Designing a nanobody against a hydrogenase maturation protease

Target, hydrogenase maturation protease from a Limisphaerales bacterium: MRCLVIGYGNPSRRDDGVGWFVIERLRDLRVWGIECVTAHQLEIEFADAVQGYDWVIFVDAAVDTQPGQVTVRELAPNVGLHAVSHFLTPEDVLGMCLAMHGKAPKGILISIGGADFDFGEGLTEVTQQAGEKVALALRNWLQHGKGRKSLIG

Starting nanobody binder, numbered sequentially rather than by an antibody scheme: QVQLQESGGGLVQAGGSLRLSCAASGSTSNIFFEGWYRQAPGKEREQVAGIFSDGRTNYADSVKGRFTISRDNDTVYLQMNSLKPEDTAVYYCAAFSRHPRNPGEFYLYWGQGTQVTVSS

The predicted pose of the binder on its target:
């Protein structure tokens, strides 16, 4: 089984860097059998790169949820692809992968509510604690199971 | 803007061959991927073959070894050999184009389709 974890966002915008934090924690925890990537935004190249994986897990920050709140949802590829106005979503990445390769990995989006998105580095305490819990949950899921329910615990 | 025009469809006996062409015109310099897709009556559209700007290709399992995608300038070809009745479908080409300034943006263009009918 091949799994890719993509943490994306802007670490120069406080809690918008929580996806990067989760990736750093996964590397520190020495989780086996995964590849980890950080990015400032999702890019077209990810649609090509993800095709070799069974699972792709996207981790980002959310601005419109309670700080520290973790939301996990299973993704469907966006099959109604048309001109995209600004930035790719995880569903767009999976949809482009499906269109270009005839298949797409299973996808999960983990969103972590942030408290502070001003210019600056470093996470608020509540967001960092949520990121830590997400990293531990991902390690457990990758070592023991693959269900959405088991990922949240 | 990109316009895509398919040609080369038609009626052919099982075991026969057809060559489809997809001519791209307009602002084609940002195209990074082109593909052939097909849709049979009552079925969902499926990817048949694709070609990246760097020359890499891929194929659906159902057509591997029988179909070959290639590109010459702004024209993409699909050579279809050993055709079977189940290959009967409308074939569409599509092009993915990068936004010239926004790396997270893309455009998707579709042709109008060309009918391929394989008789037994």
């Amino acid at each position: 089984m091949r799994c890719l974890v993509i943490g994306y966002g802007n670490p120069s915008r406080r809690d918008d860097g929580v996806g990067w934090f989760v990736i750093e924690r996964l590397r520190d925890l020495r989780v086996w059998g995964i590849e980890c990537v950080t990015a400032h935004q999702l890019e077209i190249e990810f649609a090509d790169a993800v095709q070799g994986y069974d699972w792709v897990i996207f981790v980002d920050a959310a601005v419109d949820t309670q700080p520290g709140q973790v939301t996990v949802r299973e993704l469907a590829p966006n099959v109604g692809l048309h001109a995209v106005s600004h930035f790719l979503t995880p569903e767009d990445v999976l949809g482009m992968c499906l269109a270009m390769h005839g298949k797409a990995p299973k996808g999960i989006l983990i969103s972590i509510g942030g408290a502070d998105f001003d210019f600056g580095e470093g996470l608020t305490e509540v967001t960092q604690q949520a990121g830590e819990k997400v990293a531990l949950a991902l390690r457990n899921w990758l070592q023991h199971g693959k269900g959405r329910k088991s990922l949240i615990g | 803007q990109v316009q895509l025009q398919e040609s080369g469809g038609g009626l052919v006996q099982a075991g026969g061959s057809l060559r489809l062409s997809c001519a791209a015109s307009g602002s084609t310099s940002n195209i990074f991927f082109e593909g052939w897709y097909r849709q049979a009556p009552g079925k969902e559209r499926e990817q048949v073959a694709g070609i990246f700007s760097d020359g890499r290709t891929n194929y659906a399992d159902s057509v591997k070894g029988r179909f070959t995608i290639s590109r010459d300038n702004d024209t993409v070809y699909l050579q279809m050999n050993s055709l079977k009745p189940e290959d009967t479908a409308v074939y569409y080409c599509a092009a993915f184009s990068r936004h010239p300034r926004n790396p997270g943006e893309f455009y998707l263009y579709w042709g109008q389709g060309t009918q391929v009918t394989v008789s037994s």

However plausible they seem, all structures and binding effects here are computed, not measured.

Mutant 1. If we introduce F33V+L108V, should we expect the binder to improve? Result: No, expect a large decline. In the parent sequence, CDR1 residue Phe33 rests against target Met100, and CDR3 residue Leu108 against target Leu81. With valine at both positions, the binder has no reliable modelled placement. Shorter side chains may fail to reach these hydrophobic partners, but we cannot divide the blame between the replacements.

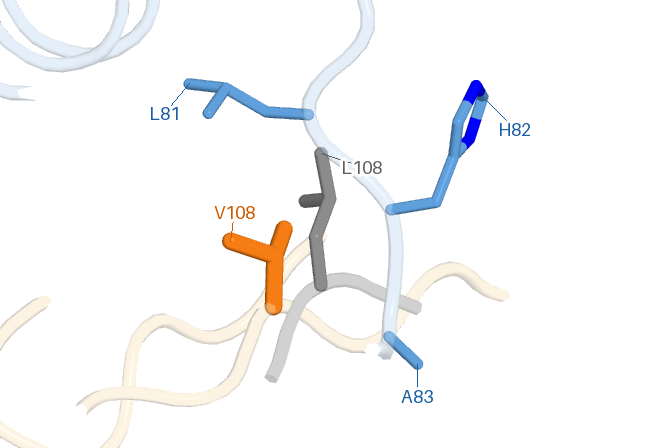
L108V beside target Leu81, His82 and Ala83, with the old side chain gray, the new one orange and target residues blue. In every panel, a dashed line is a polar contact in that particular model; the text counts only contacts that most of the models share.

Mutant 2. How does R56K fare against the target, compared with the parent sequence? Result: It is predicted to fare worse. The binder's Arg56, in CDR2, forms a salt bridge with target Asp48, whereas Lys56 finds no lasting partner. Lysine keeps the charge, so the carboxylate probably needs arginine's reach and broad guanidinium group too. Arg56 stays.

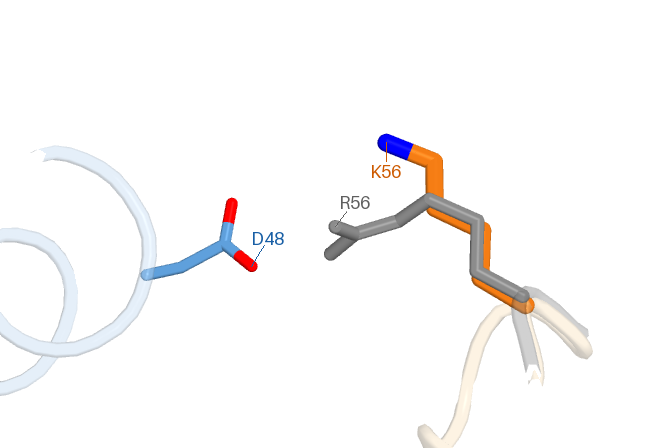
R56K beside target Asp48.

Mutant 3. Is the binder predicted to bind the target better with F106Y? Result: Yes, better binding is predicted. Phe106, in CDR3, lies against target Ile44, Leu88 and Met96. Tyrosine keeps these partners and adds target Ala83, although the binder's Gln47 loses touch with target Gly102. The hydroxyl plausibly extends the ring toward the target loop without disturbing its hydrophobic fit. F106Y enters the parent sequence.

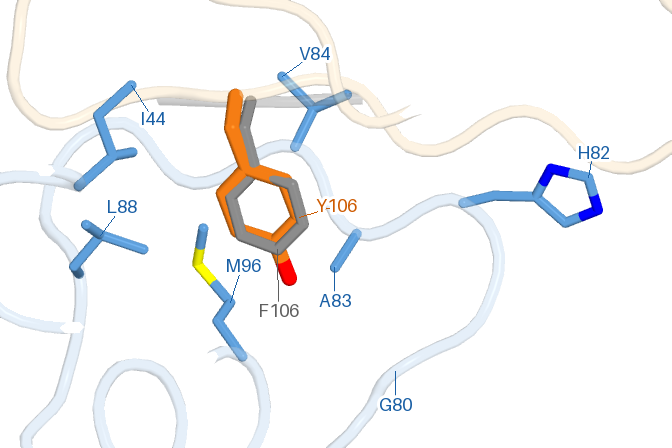
F106Y among target residues including Ile44, Ala83, Leu88 and Met96.

Mutant 4. What verdict would you give Y106W+L108V? Result: Unfavourable; predicted binding goes down. The binder's Trp106 keeps target Leu88 and Met96 but exchanges Ile44 and Ala83 for Leu81, which binder Val108 still reaches. Binder Pro103 also leaves target Glu43, while Gln47 regains its contact. The bulkier ring may sit differently in the site, though neither replacement is tested alone. Both are dropped.

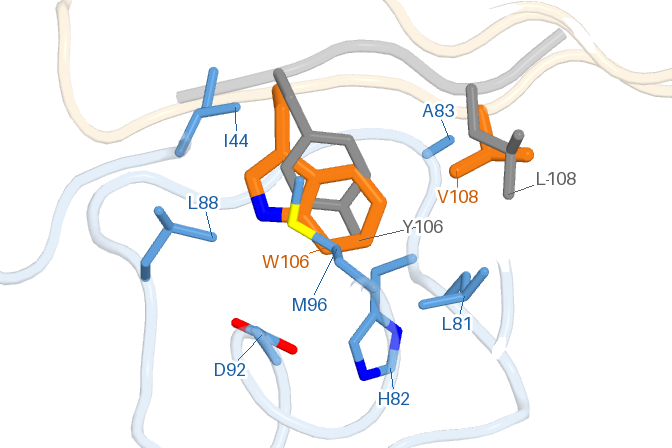
Y106W+L108V with target residues including Ile44, Leu81, Ala83, Leu88 and Met96.

Mutant 5. Is F52W worth making? Result: Probably not; binding is predicted to fall sharply. Phe52, in CDR2, sits against target Met100 and His101, and tryptophan keeps both while adding Asp48. Elsewhere, binder Gln47 and Tyr107 gain contacts and Pro103 loses one. These changes do not explain so large a fall, although the bigger ring may fit awkwardly. Touching more of the target is no guarantee of improvement, and Phe52 stays.

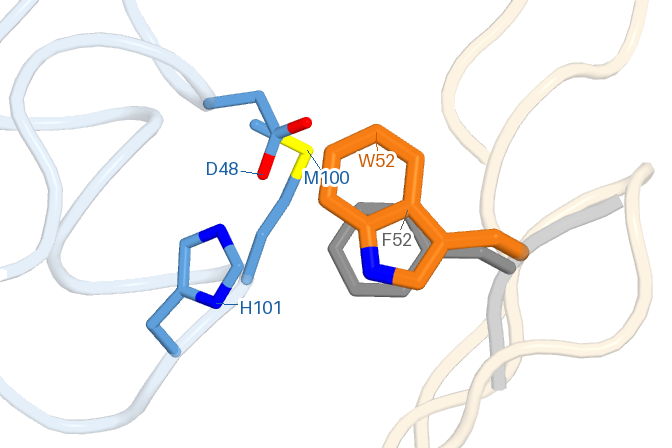
F52W beside target Asp48, Met100 and His101.

Mutant 6. Would F96I+N102L be expected to bind less well than the parent sequence? Result: Yes, much weaker binding is predicted. In CDR3, Phe96 meets target Met96 and Ala99, whereas Ile96 meets only Met100. Binder Asn102 grazes target Gln41, and Leu102 has no stable partner. The binder's Arg98 and Pro103 lose contacts, despite gains at Gln47 and Tyr106. Losing the ring is a plausible cause, but the replacements are not separated, and neither is kept.

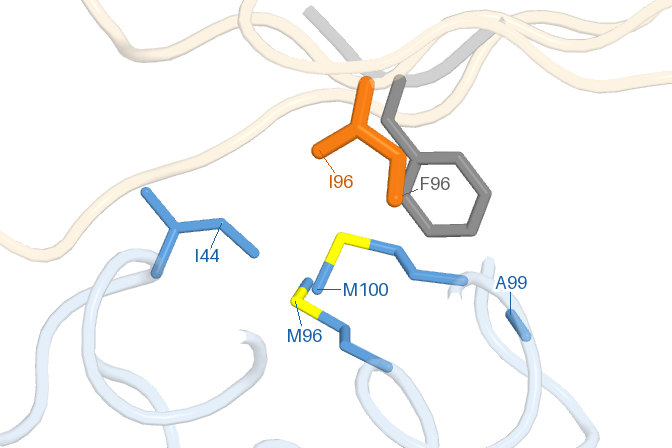
F96I among target Ile44, Met96, Ala99 and Met100.

Mutant 7. If we introduce N102H, should we expect an improvement? Result: No, expect a decline. The binder gives up the faint contact between Asn102 and target Gln41, and histidine establishes nothing lasting in its place. Neighbouring Pro103 again leaves target Glu43. This part of CDR3 may shift, though such small losses explain little. The parent sequence is unchanged.

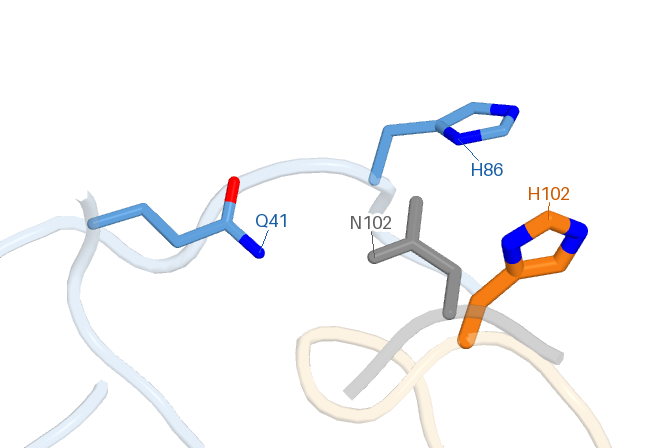
N102H near target Gln41 and His86.

Mutant 8. How does Y106I compare with the parent sequence? Result: It is predicted to fare far worse. Of the target residues that binder Tyr106 touches, isoleucine keeps Met96 and loses Ile44, Ala83 and Leu88. The backbone hydrogen bond between binder Gly104 and target Leu88 also disappears. Hydrophobicity alone seems insufficient: a ring of about tyrosine's size probably spans the site and steadies CDR3. Tyr106 stays.

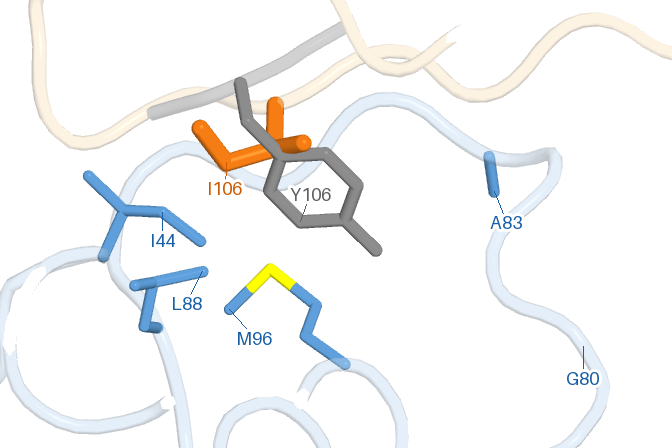
Y106I among target residues including Ile44, Ala83, Leu88 and Met96.

Mutant 9. Is the binder expected to bind better with F32Y+N102H? Result: Yes, the prediction is better binding. In CDR1, Tyr32 keeps phenylalanine's contacts with target Ile44 and Met100 and adds Glu45. Binder His102 again lacks the contact that Asn102 makes with target Gln41, while binder Leu108 gains a backbone hydrogen bond with target Ala83. Since N102H alone is a predicted setback on the same parent sequence, the comparison points to Tyr32, whose hydroxyl plausibly suits this acidic edge. Both replacements are carried forward.

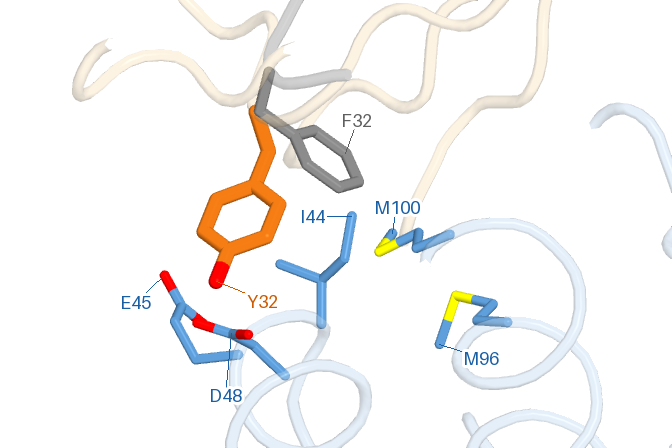
F32Y among target Ile44, Glu45, Asp48, Met96 and Met100.

Mutant 10. What is your verdict on F96T? Result: Unfavourable; predicted binding drops steeply. The binder's Phe96 now nestles among target Leu81, Met96, Ala99 and Met100. With threonine there, the model cannot place the binder with any certainty. A short, polar side chain probably leaves this hydrophobic patch unfilled, and the replacement is dropped.

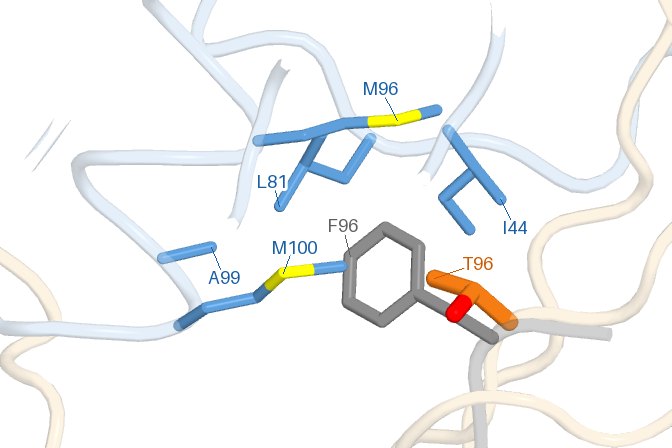
F96T among target Ile44, Leu81, Met96, Ala99 and Met100.

Mutant 11. Is Y107A worth trying? Result: Not for binding; no real change is expected. Tyr107, in CDR3, leans on target Val84, while alanine merely brushes Ser85. Meanwhile, binder Tyr106 gains a backbone hydrogen bond with target His86 and a contact with Asp92. Either the ring at 107 contributes little or its neighbour compensates. The parent sequence keeps Tyr107.

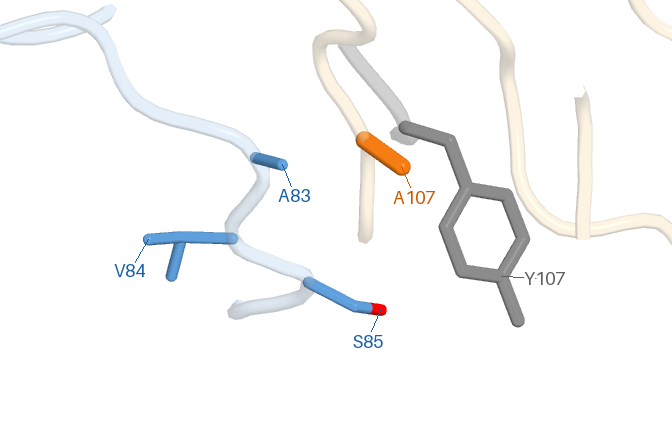
Y107A beside target Ala83, Val84 and Ser85.

Mutant 12. Would Y107F be expected to bind less well than the parent sequence? Result: No, comparable binding is predicted. The binder's ring trades target Val84 for Ser85, and binder Leu108 loses its backbone hydrogen bond with target Ala83. Taken with the alanine result, this suggests that position 107 needs neither a hydroxyl nor a ring. Y107F is not adopted.

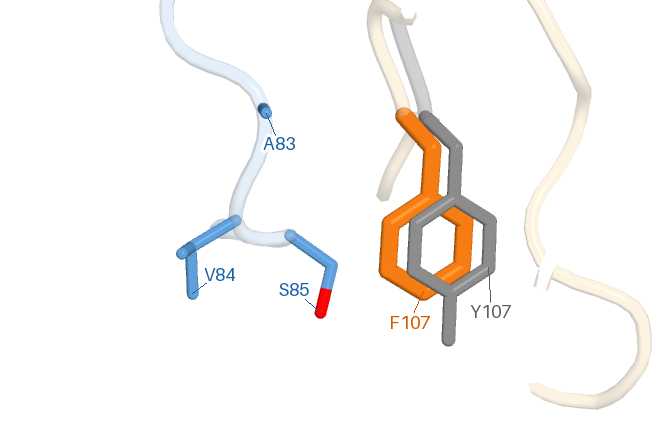
Y107F beside target Ala83, Val84 and Ser85.

Mutant 13. Should we expect F96M to improve the binder? Result: No, expect no meaningful change. The binder's new methionine retains target Met96 and Met100 but loses Leu81 and Ala99. Binder Leu108 gains target His82 but loses its backbone hydrogen bond, and Arg98 and Tyr107 also shed contacts. A long, flexible hydrophobic chain can apparently stand in for the ring, whereas the shorter, branched threonine and perhaps isoleucine cannot. Phe96 remains.

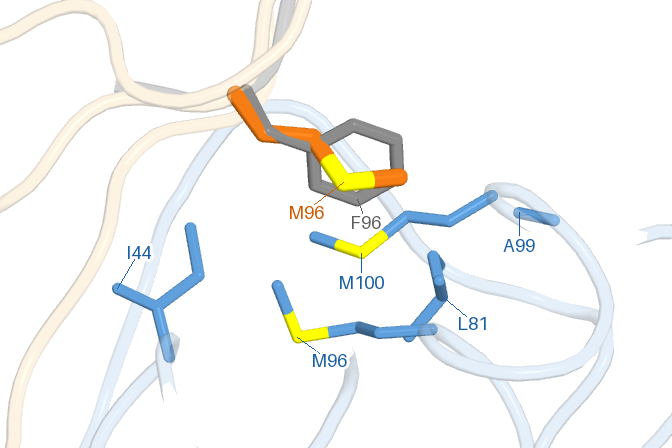
F96M among target Ile44, Leu81, Met96, Ala99 and Met100.

Mutant 14. How does E105G fare against the target? Result: It is predicted to fare better. Glu105, in CDR3, lies against target Ser85 and His86, while glycine only skims these and Phe87. The gains come nearby: binder His99 and His102 both settle against target His86, and Tyr106 forms a hydrogen bond to the backbone of target His82, although Pro103 leaves target Glu43. Removing a charged side chain and freeing the backbone may let CDR3 fit the target loop more closely. E105G joins the parent sequence.

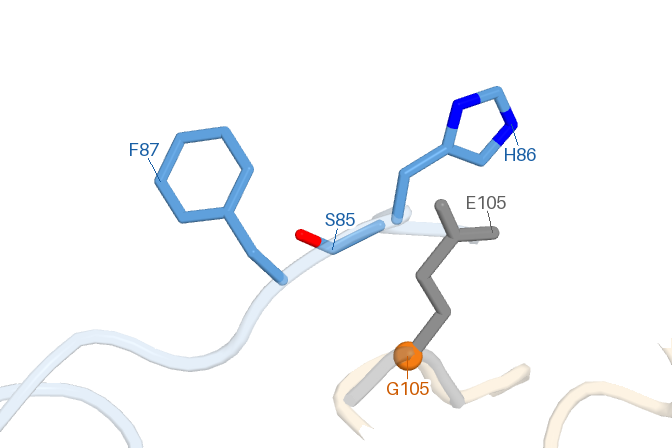
E105G beside target Ser85, His86 and Phe87.

Mutant 15. Is the binder expected to bind better with F52Q? Result: No, it is predicted to bind far worse. The binder's Phe52 here covers target Asp48, Met100 and His101, and with glutamine no dependable bound arrangement emerges. Since both polar glutamine and bulky tryptophan do badly, the site seems to need phenylalanine's size as well as its nonpolar face. Phe52 is retained.

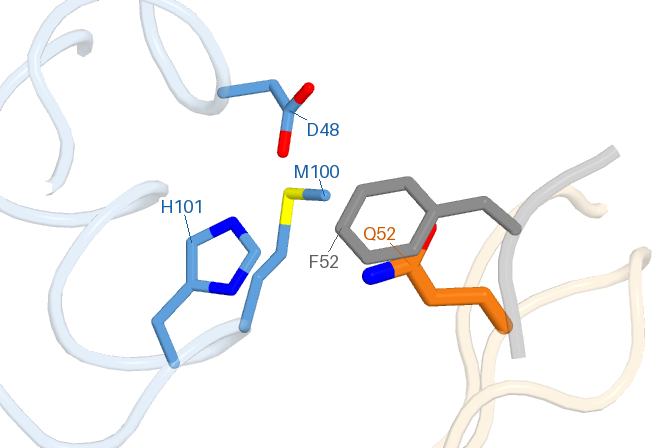
F52Q beside target Asp48, Met100 and His101.

The best design is mutant 14, which carries F32Y+N102H+E105G+F106Y. It is predicted to bind far better than the starting nanobody, with a confidently modelled interface.

Final sequence: QVQLQESGGGLVQAGGSLRLSCAASGSTSNIYFEGWYRQAPGKEREQVAGIFSDGRTNYADSVKGRFTISRDNDTVYLQMNSLKPEDTAVYYCAAFSRHPRHPGGYYLYWGQGTQVTVSS

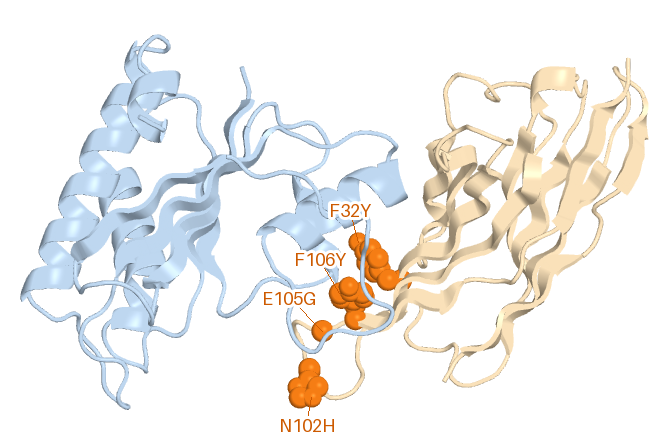
The whole final complex, with the target pale blue, the binder pale orange and side chains that differ from the start shown as orange spheres.

What does this target want from a binder? The predictions favour well-fitted rings over the helical surface formed by target Ile44, Met96, Ala99 and Met100. That means phenylalanine at binder position 52, phenylalanine or methionine at 96, and tyrosine at 106, which in the final model holds target Met96 and Leu88 while hydrogen-bonding to the backbone of His82 and Ser85. Binder Phe33 and Leu108 add hydrophobic contacts, though their separate contributions are unknown.

At the acidic edge, the predictions favour binder Arg56 and Tyr32, which respectively form a salt bridge and a hydrogen bond with target Asp48. Binder Arg98 pairs with target Glu45, and binder Tyr37 and Asn58 hydrogen-bond to the target backbone, but these three are never varied. Along the target loop from Leu81 to Leu88, the predictions favour glycine at binder position 105, with backbone hydrogen bonds from binder Gly104 and Leu108 on either side. Position 107 appears tolerant.

The predictions argue against tryptophan or glutamine at binder position 52, lysine at 56, threonine at 96, isoleucine at 106, and N102H on its own. F33V+L108V, Y106W+L108V and F96I+N102L are disfavoured as pairs. Overall, the predictions favour modest extensions of rings that already fit, and disfavour short, branched side chains at the hydrophobic centre.